User: The target is a cupin domain-containing protein.

Target sequence: MPDYAIVNLLAIDDAVGGRIPGLEGRFSRKHLGSRELGISRFTYAPNVRNPGGHSHREQEEAYVVVGGSGRVRLDDEIHDVRQWDVIRVAPEVVRAFEAGPDGLDLIAVGGHKPEGGDGVPSNSPWPDAR

Starting antibody Fv, heavy and light chains: VH: QVQLQESGPGLVKPSETLSLTCTVSGFSISTPFLHWVRQAPGKGLEWLGVITGRGETSYNTPFTSRLTISVDTSKNQFSLKLSSVTAADTAVYYCARTGHLAFAHWGQGTLVTVSS VL: EIVLTQSPDFQSVTPKEKVTITCRASQSIYYHLHWYQQKPDQSPKLLIKHASTLESGIPSRFSGSGSGTDFTLTINSLEAEDAATYYCQQSYNAPYTFGQGTKLEIK

Structure prediction before any mutation:
């Protein structure tokens, strides 16, 4: 494994595959050959949200808002987010994002990923039941 | 330090509207989810609905036509109105706040009796 | 709607004994299951969150286990003050639902 790697997140194909219309996710961990870091970009079209959310078994994550604005649901709290906010999320906290009218552009940073996957789904909806 | 307290009439006549207010302290009402839960005498707990500080709501299915939950962030209060009540709506009503999706903070509860 | 079924409905127990209460969900709720204690004329009190995490201030004789559909609350050495009704509750999906309750009495 090389001591370094350089990839452009725009050159990585979207992995969401239309499962949530208006959301794209590009994951660089495998492209970088990274052992300890996952770095991904998520782009939300205006007003698009994660319908539920997810947590992790082991992985702490942080999100950097690099463009637009919106809201984040962290378990049972909703917080506004804006460009250059950094949101650190402990593994067990259910997180979901919603883009504002100008969209939302995030960099997500994850830690070590255990074998067998790490994500834990939650179908807890946003209270307005969209 | 987190505190919730229900207030309102303890007796409501059938067909009228049950109205309760929850006053909160020790936290900003603008960010957490705020809930109403009730318990009929001798029965279990029943989740009624939730509201956010922006007024977004979700109600348990049997109550969607009769229940209104509202919030007044300037007063640190949220409220419940349940219309067209019957004896089946007699219960202790709790306001509650979740933490990490569990109901960590509860009011003391208030008994509301629906009777002529 | 996710139905939570507790067992038993009622149990009369002797102090110092181990008590086990179960909660079964009608579908997988992963670890999104919480346990509460309610004494007569009191509000519910959170004991265990996320299946197995002990809430701050709760005695270590209480523990929780399970995931998916089958969950257990254990009291490892029952004390007289533990006489109460116990409820499980899921936060996986709305409507949020509670089990029907398990009443423990001390002999």
């Amino acid at each position: 494994m090389p001591d370094y790697a350089i990839v452009n997140l725009l050159a990585i194909d979207d992995a969401v595959g239309g499962r949530i219309p208006g959301l794209e996710g590009r994951f660089s961990r495998k492209h970088l050959g990274s052992r300890e870091l996952g770095i991904s970009r998520f782009t939300y079209a205006p007003n698009v949200r994660n319908p539920g959310g997810h947590s992790h078994r082991e992985q702490e994550e942080a999100y950097v808002v690099v463009g637009g604005s919106g809201r984040v649901r962290l378990d049972d709290e909703i917080h506004d987010v804006r460009q250059w906010d950094v949101i650190r999320v402990a593994p067990e906290v259910v997180r979901a994002f919603e883009a504002g009218p100008d969209g939302l552009d995030l960099i997500a940073v994850g830690g070590h990923k255990p074998e067998g996957g790490d994500g834990v789904p939650s179908n807890s909806p946003w209270p307005d039941a969209r | 330090q987190v505190q919730l307290q229900e207030s309102g009439p303890g007796l409501v006549k059938p067909s009228e509207t049950l109205s309760l207010t929850c006053t909160v302290s020790g936290f900003s009402i603008s960010t957490p989810f705020l809930h109403w839960v009730r318990q009929a005498p001798g029965k279990g707990l029943e989740w009624l609905g939730v509201i956010t500080g922006r007024g977004e709501t979700s109600y348990n299915t049997p109550f969607t036509s009769r229940l209104t939950i509202s919030v007044d962030t300037s007063k640190n209060q949220f409220s419940l109105k349940l219309s067209s009540v019957t004896a089946a709506d007699t219960a202790v009503y709790y306001c509650a706040r979740t933490g990490h999706l569990a109901f960590a903070h509860w009011g003391q509860g208030t008994l509301v009796t629906v009777s002529s | 709607e996710i139905v939570l079924t507790q067992s038993p409905d009622f149990q009369s127990v002797t102090p110092k004994e181990k008590v086990t209460i179960t909660c079964r969900a009608s579908q997988s709720i992963y670890y999104h299951l919480h346990w509460y204690q309610q004494k007569p004329d009191q509000s519910p009190k959170l004991l265990i969150k996320h299946a197995s995490t002990l809430e701050s201030g709760i005695p270590s004789r209480f523990s929780g286990s399970g995931s998916g559909t089958d969950f257990t609350l254990t009291i490892n050495s029952l004390e007289a003050e533990d006489a109460a009704t116990y409820y499980c509750q899921q936060s996986y999906n709305a409507p949020y639902t509670f089990g029907q309750g398990t009443k423990l009495e001390i002999k």

Reply: The structures and binding outcomes discussed here are all computed predictions, not experimental measurements.

User: Numbering each chain sequentially, what does mutating heavy threonine 98 to asparagine do?

Reply: That design scores below the baseline, which is the starting antibody. Heavy Thr98, in CDR-H3, hydrogen-bonds to target Asp76 and rests against it. Asparagine can also hydrogen-bond, so threonine's branched shape may be what matters, but the mutant has no reliable modelled pose to confirm this.

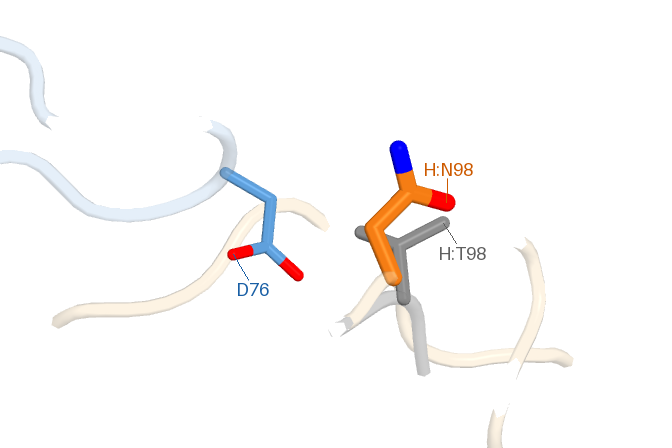
Heavy threonine 98 to asparagine, with the old side chain in gray, the new one in orange and target Asp76 in blue. Each close-up shows one of several predicted models, with close polar atoms joined by dashes; the text counts only contacts that most of the models share.

User: What about heavy phenylalanine 33 to tyrosine?

Reply: It scores below the baseline. Heavy Phe33, in CDR-H1, sits among target Arg73, Asp76, Ile78 and Pro127, and its backbone hydrogen-bonds to that of Asp76. The tyrosine design cannot be placed with confidence. One plausible reading is that this site has no room for an added hydroxyl.

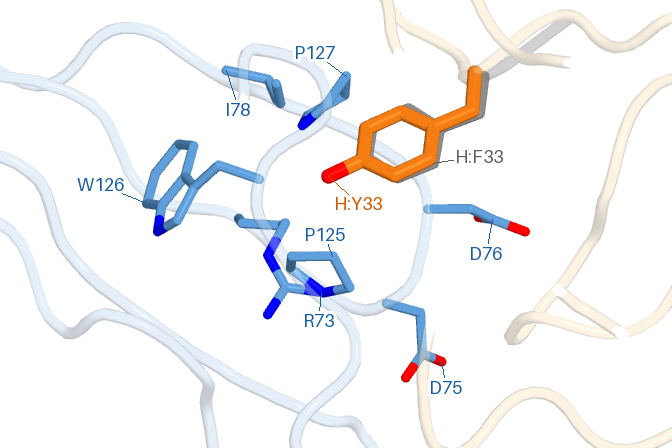
Heavy phenylalanine 33 to tyrosine, among target residues including Arg73, Asp76, Ile78 and Pro127.

User: And heavy threonine 57 to aspartate?

Reply: The design scores about level with the baseline, so threonine stays. Either residue at this CDR-H2 position only grazes target Pro127 and Asp128, which may be why the new charge matters little. Nearby, heavy Val50 picks up a contact with target Pro127 as heavy Ser58 stops packing against it.

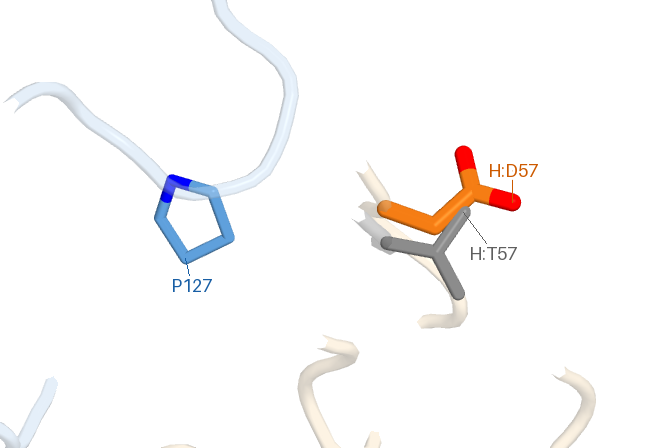
Heavy threonine 57 to aspartate, near target Pro127.

User: How does heavy arginine 97 to asparagine fare?

Reply: This one scores below the baseline. Heavy Arg97, in CDR-H3, forms a salt bridge with target Glu77. The mutant's pose is uncertain, but a shorter, neutral amide cannot supply that charge pairing, which is the likely cost.

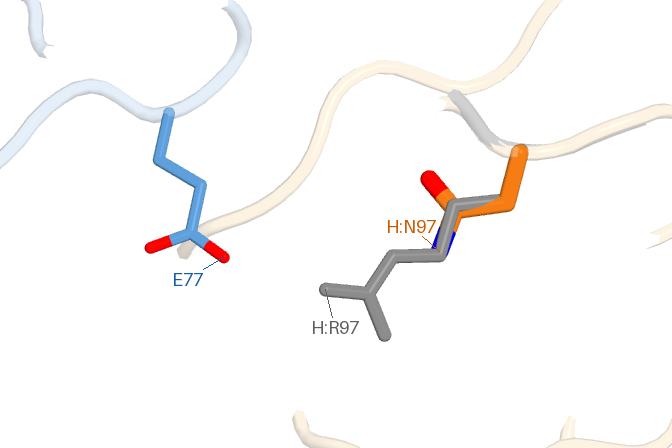
Heavy arginine 97 to asparagine, overlaid on the baseline pose beside target Glu77.

User: What happens with light tyrosine 92 to isoleucine?

Reply: The result is a score below the baseline. Light Tyr92, in CDR-L3, lies against target Ser122 and Asn123, hydrogen-bonds to Asn123, and pairs its backbone with those of target Asn123 and Ser124. No dependable pose emerges for isoleucine. Branched and lacking both ring and hydroxyl, it probably suits this polar stretch less well.

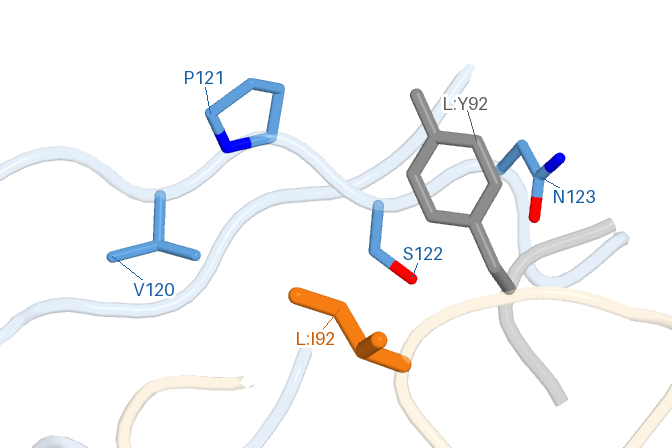
Light tyrosine 92 to isoleucine, alongside target Val120, Pro121, Ser122 and Asn123.

User: And heavy glutamate 56 to serine?

Reply: Serine scores below the baseline. Heavy Glu56, in CDR-H2, makes a salt bridge with target Arg71 while touching the like-charged target Asp128. The new contacts are unresolved, but the outcome suggests that the attraction to the arginine is worth more than any relief from repulsion.

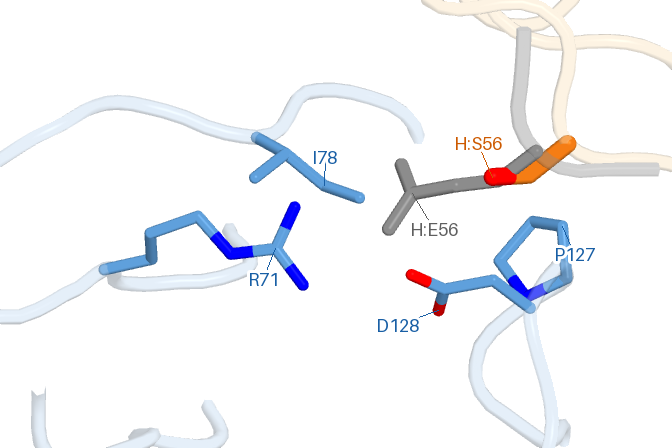
Heavy glutamate 56 to serine, with target Arg71, Ile78, Pro127 and Asp128.

User: What does light tyrosine 30 to leucine do?

Reply: It puts the score below the baseline. Light Tyr30, in CDR-L1, covers target Val120 and Pro121. Leucine is hydrophobic too, so a broad, flat ring may be what this patch favors, though the mutant yields no trustworthy structure to check.

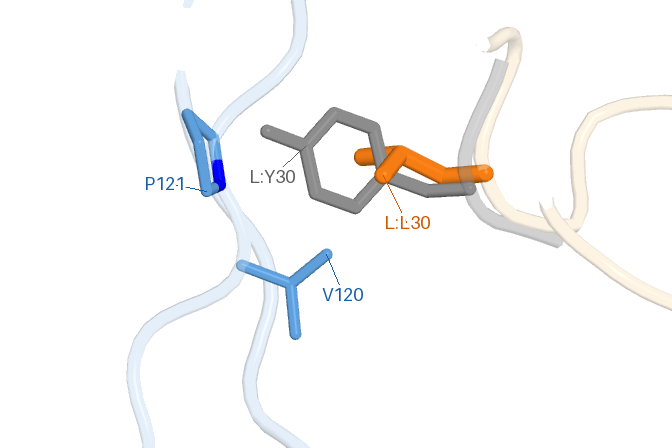
Light tyrosine 30 to leucine, beside target Val120 and Pro121.

User: How about heavy alanine 102 to arginine?

Reply: The design scores below the baseline. Heavy Ala102, in CDR-H3, hardly reaches target Asp76, and the arginine design has no clear placement, so the contacts do not explain the result. A long, charged side chain might disturb the loop itself.

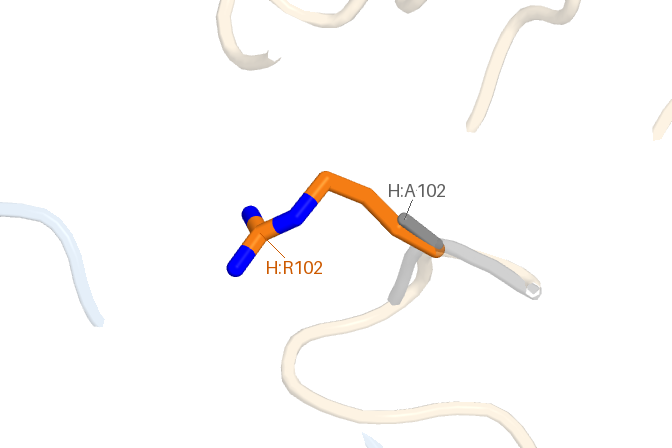
Heavy alanine 102 to arginine, with no target residue close enough to be drawn.

User: What about heavy threonine 98 to tryptophan?

Reply: Tryptophan scores below the baseline. Whether anything replaces the hydrogen bond and packing between heavy Thr98 and target Asp76 is unclear, because the pose is unreliable. Taken with the asparagine result, this suggests that the site prefers a compact hydroxyl-bearing residue to either an amide or a bulky ring.

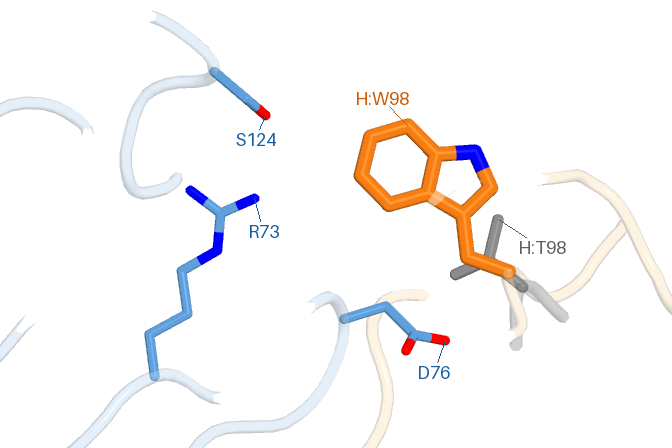
Heavy threonine 98 to tryptophan, with target Arg73, Asp76 and Ser124.

User: And heavy phenylalanine 33 to leucine?

Reply: This design scores above the baseline and takes its place. Heavy Leu33 keeps the backbone hydrogen bond with target Asp76 and the packing against target Asp76, Ile78 and Pro127, while the ring's contact with target Arg73 is absent in this model. No contact is added, so the gain may come from an easier fit. That would agree with the larger tyrosine scoring below phenylalanine.

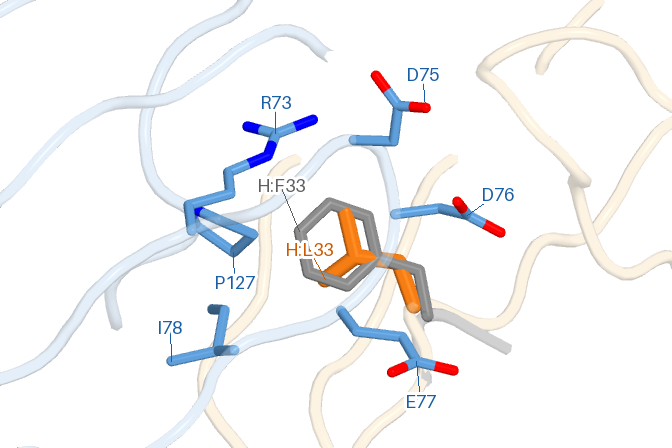
Heavy phenylalanine 33 to leucine, among target residues including Arg73, Asp76, Ile78 and Pro127.

User: With heavy Leu33 in place, what does heavy glutamate 56 to aspartate do?

Reply: It scores far below the baseline. Heavy Glu56 pairs with target Arg71 and here leans on target Pro127 and Asp128, whereas the aspartate design settles into no convincing pose. Aspartate keeps the charge but is one carbon shorter. Since serine also loses ground, the position seems to need reach as well as charge.

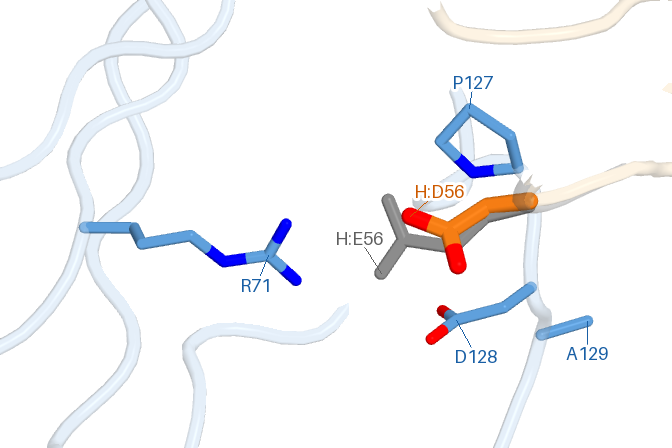
Heavy glutamate 56 to aspartate, with target Arg71, Pro127, Asp128 and Ala129.

User: How does heavy valine 50 to tyrosine fare?

Reply: The score is essentially unchanged, and valine stays. Both residues touch target Pro127 from CDR-H2. With tyrosine, light Ala94 loses its contact with target Pro125, and light Tyr96 its hydrogen bond to target Ser124, so the extra bulk appears to shift its neighbors for no net benefit.

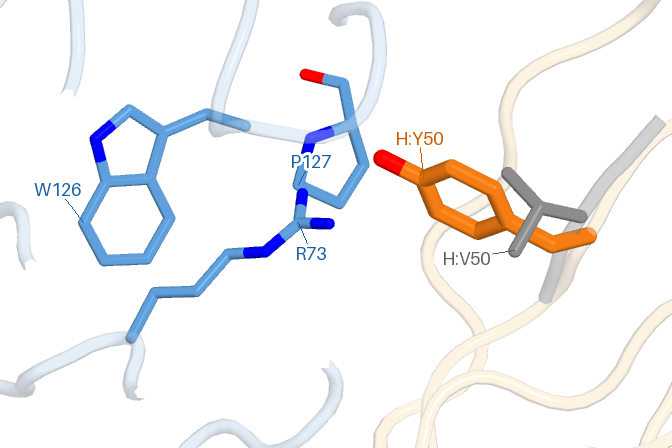
Heavy valine 50 to tyrosine, near target Arg73, Trp126 and Pro127.

User: And heavy threonine 57 to isoleucine?

Reply: It scores on a par with the baseline and is not kept. In the current baseline, heavy Thr57 makes a backbone-to-backbone hydrogen bond with target Asp128, and isoleucine preserves it. With aspartate also making little difference, the side chain here probably contributes little.

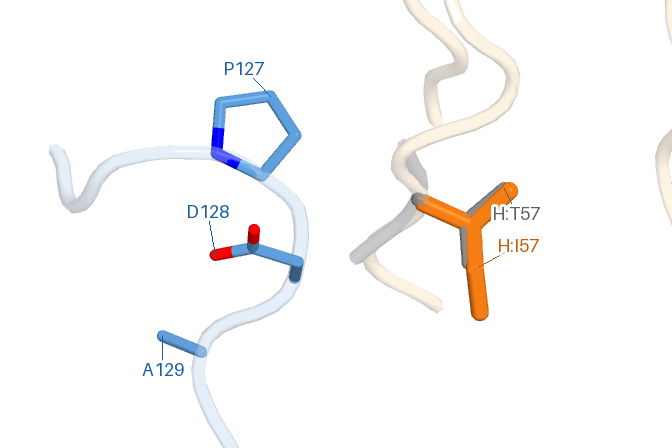
Heavy threonine 57 to isoleucine, beside target Pro127, Asp128 and Ala129.

User: What happens with heavy arginine 54 to lysine?

Reply: The two score about the same, so arginine remains. At this CDR-H2 position, both form a salt bridge with target Asp80 and lie near the like-charged target Arg71. Lysine no longer packs against that arginine, and light Tyr92 loses a contact with target Pro121. Either positive side chain seems to serve.

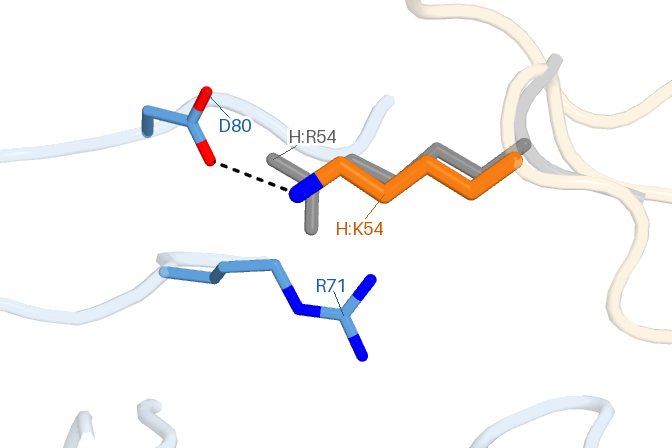
Heavy arginine 54 to lysine, with target Arg71 and Asp80.

User: What about light alanine 94 to tyrosine?

Reply: The design scores far above the baseline, and the mutation is carried forward with heavy Leu33. Light Ala94, in CDR-L3, touches target Pro125. Tyrosine instead hydrogen-bonds to target Arg73 and lies against target Ser124 and Pro127. The ring probably fills space that alanine leaves empty while bringing its hydroxyl to a polar partner.

The surroundings adjust too. Heavy Leu33 trades packing against target Asp76 for Glu77, and heavy Thr52 gains a contact with target Ile78. Light Tyr92 loses its contact with target Pro121, and light Tyr96 its hydrogen bond to target Ser124.

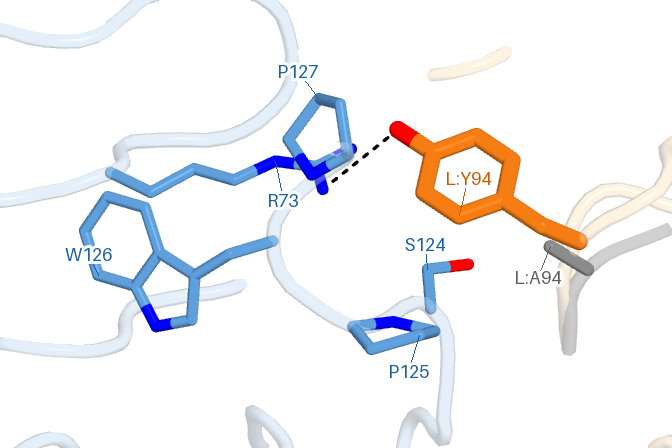
Light alanine 94 to tyrosine, with target Arg73 and the stretch from Ser124 to Pro127.

User: And light histidine 32 to tyrosine?

Reply: It scores above the baseline and becomes the new one. Light His32, in CDR-L1, hydrogen-bonds to the backbone of target Pro121. Tyrosine keeps that interaction and adds hydrogen bonds to target Ser55 and the backbone of target Val120. It also nestles against target Val94, Val120, Pro121 and Ser122. The longer aromatic side chain likely suits a patch that mixes nonpolar surface with hydrogen-bonding groups.

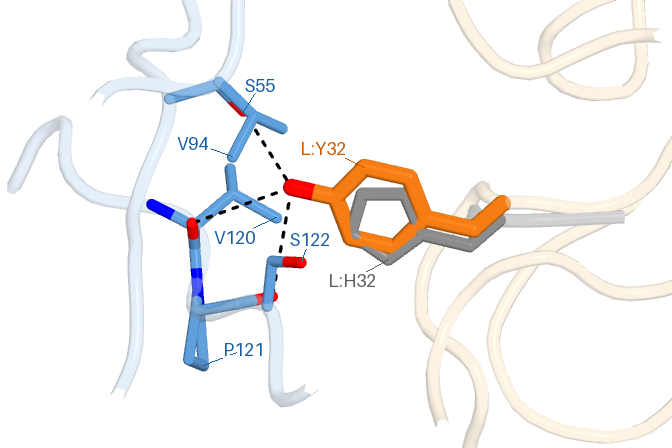
Light histidine 32 to tyrosine, among target Ser55, Val94, Val120, Pro121 and Ser122.

User: How does heavy threonine 31 to isoleucine fare?

Reply: That scores below the baseline, so threonine stays. Heavy Thr31, in CDR-H1, pairs its backbone with that of target Ile78 and touches target His79. Isoleucine does both and also reaches target Glu77. Elsewhere, heavy Glu56 gains a salt bridge with target Arg49, and heavy Thr57 a backbone hydrogen bond with target Asp128. Heavy Leu33 exchanges packing against target Arg73 and Glu77 for Asp76, and light Tyr94 stops packing against target Ser124.

These mixed changes do not clearly explain the drop, though a nonpolar group beside a charged glutamate may be unfavorable.

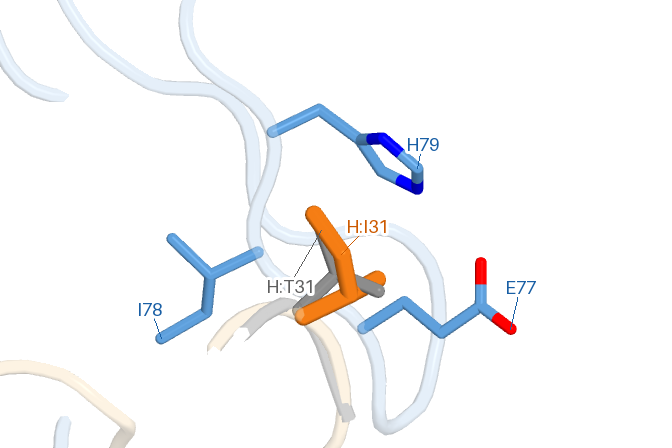
Heavy threonine 31 to isoleucine, beside target Glu77, Ile78 and His79.

User: Which design is best overall?

Reply: It combines heavy phenylalanine 33 to leucine, light alanine 94 to tyrosine and light histidine 32 to tyrosine. It scores far above the starting antibody, and its interface is predicted with confidence.

Final sequence: VH: QVQLQESGPGLVKPSETLSLTCTVSGFSISTPLLHWVRQAPGKGLEWLGVITGRGETSYNTPFTSRLTISVDTSKNQFSLKLSSVTAADTAVYYCARTGHLAFAHWGQGTLVTVSS VL: EIVLTQSPDFQSVTPKEKVTITCRASQSIYYYLHWYQQKPDQSPKLLIKHASTLESGIPSRFSGSGSGTDFTLTINSLEAEDAATYYCQQSYNYPYTFGQGTKLEIK

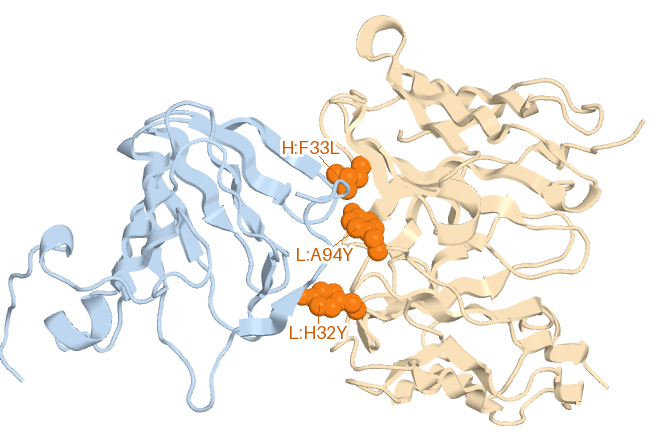
The whole final complex, with the target in pale blue, the antibody in pale orange and the side chains that differ from the start as orange spheres.

User: What does this target want from a binder?

Reply: Along target Asp75 to Asp80, the predictions favor compact side chains and complementary charges: threonine at heavy 31 and 98, leucine at heavy 33, arginine at heavy 97 for target Glu77, and arginine or lysine at heavy 54 for target Asp80. For target Arg71, they favor the full length of glutamate at heavy 56.

Along target Val120 to Pro127, they favor tyrosines at light 30, 32, 92 and 94. The rings cover the surface, and those at light 32 and 94 also offer hydrogen bonds to target Ser55 and Arg73 respectively.

Heavy 50 and 57 tolerate the tested mutations without gain. The predictions argue against shortening or neutralizing heavy Glu56, removing the charge of heavy Arg97, adding bulk at heavy 31, 33, 98 or 102, and replacing light Tyr30 or Tyr92 with aliphatic residues.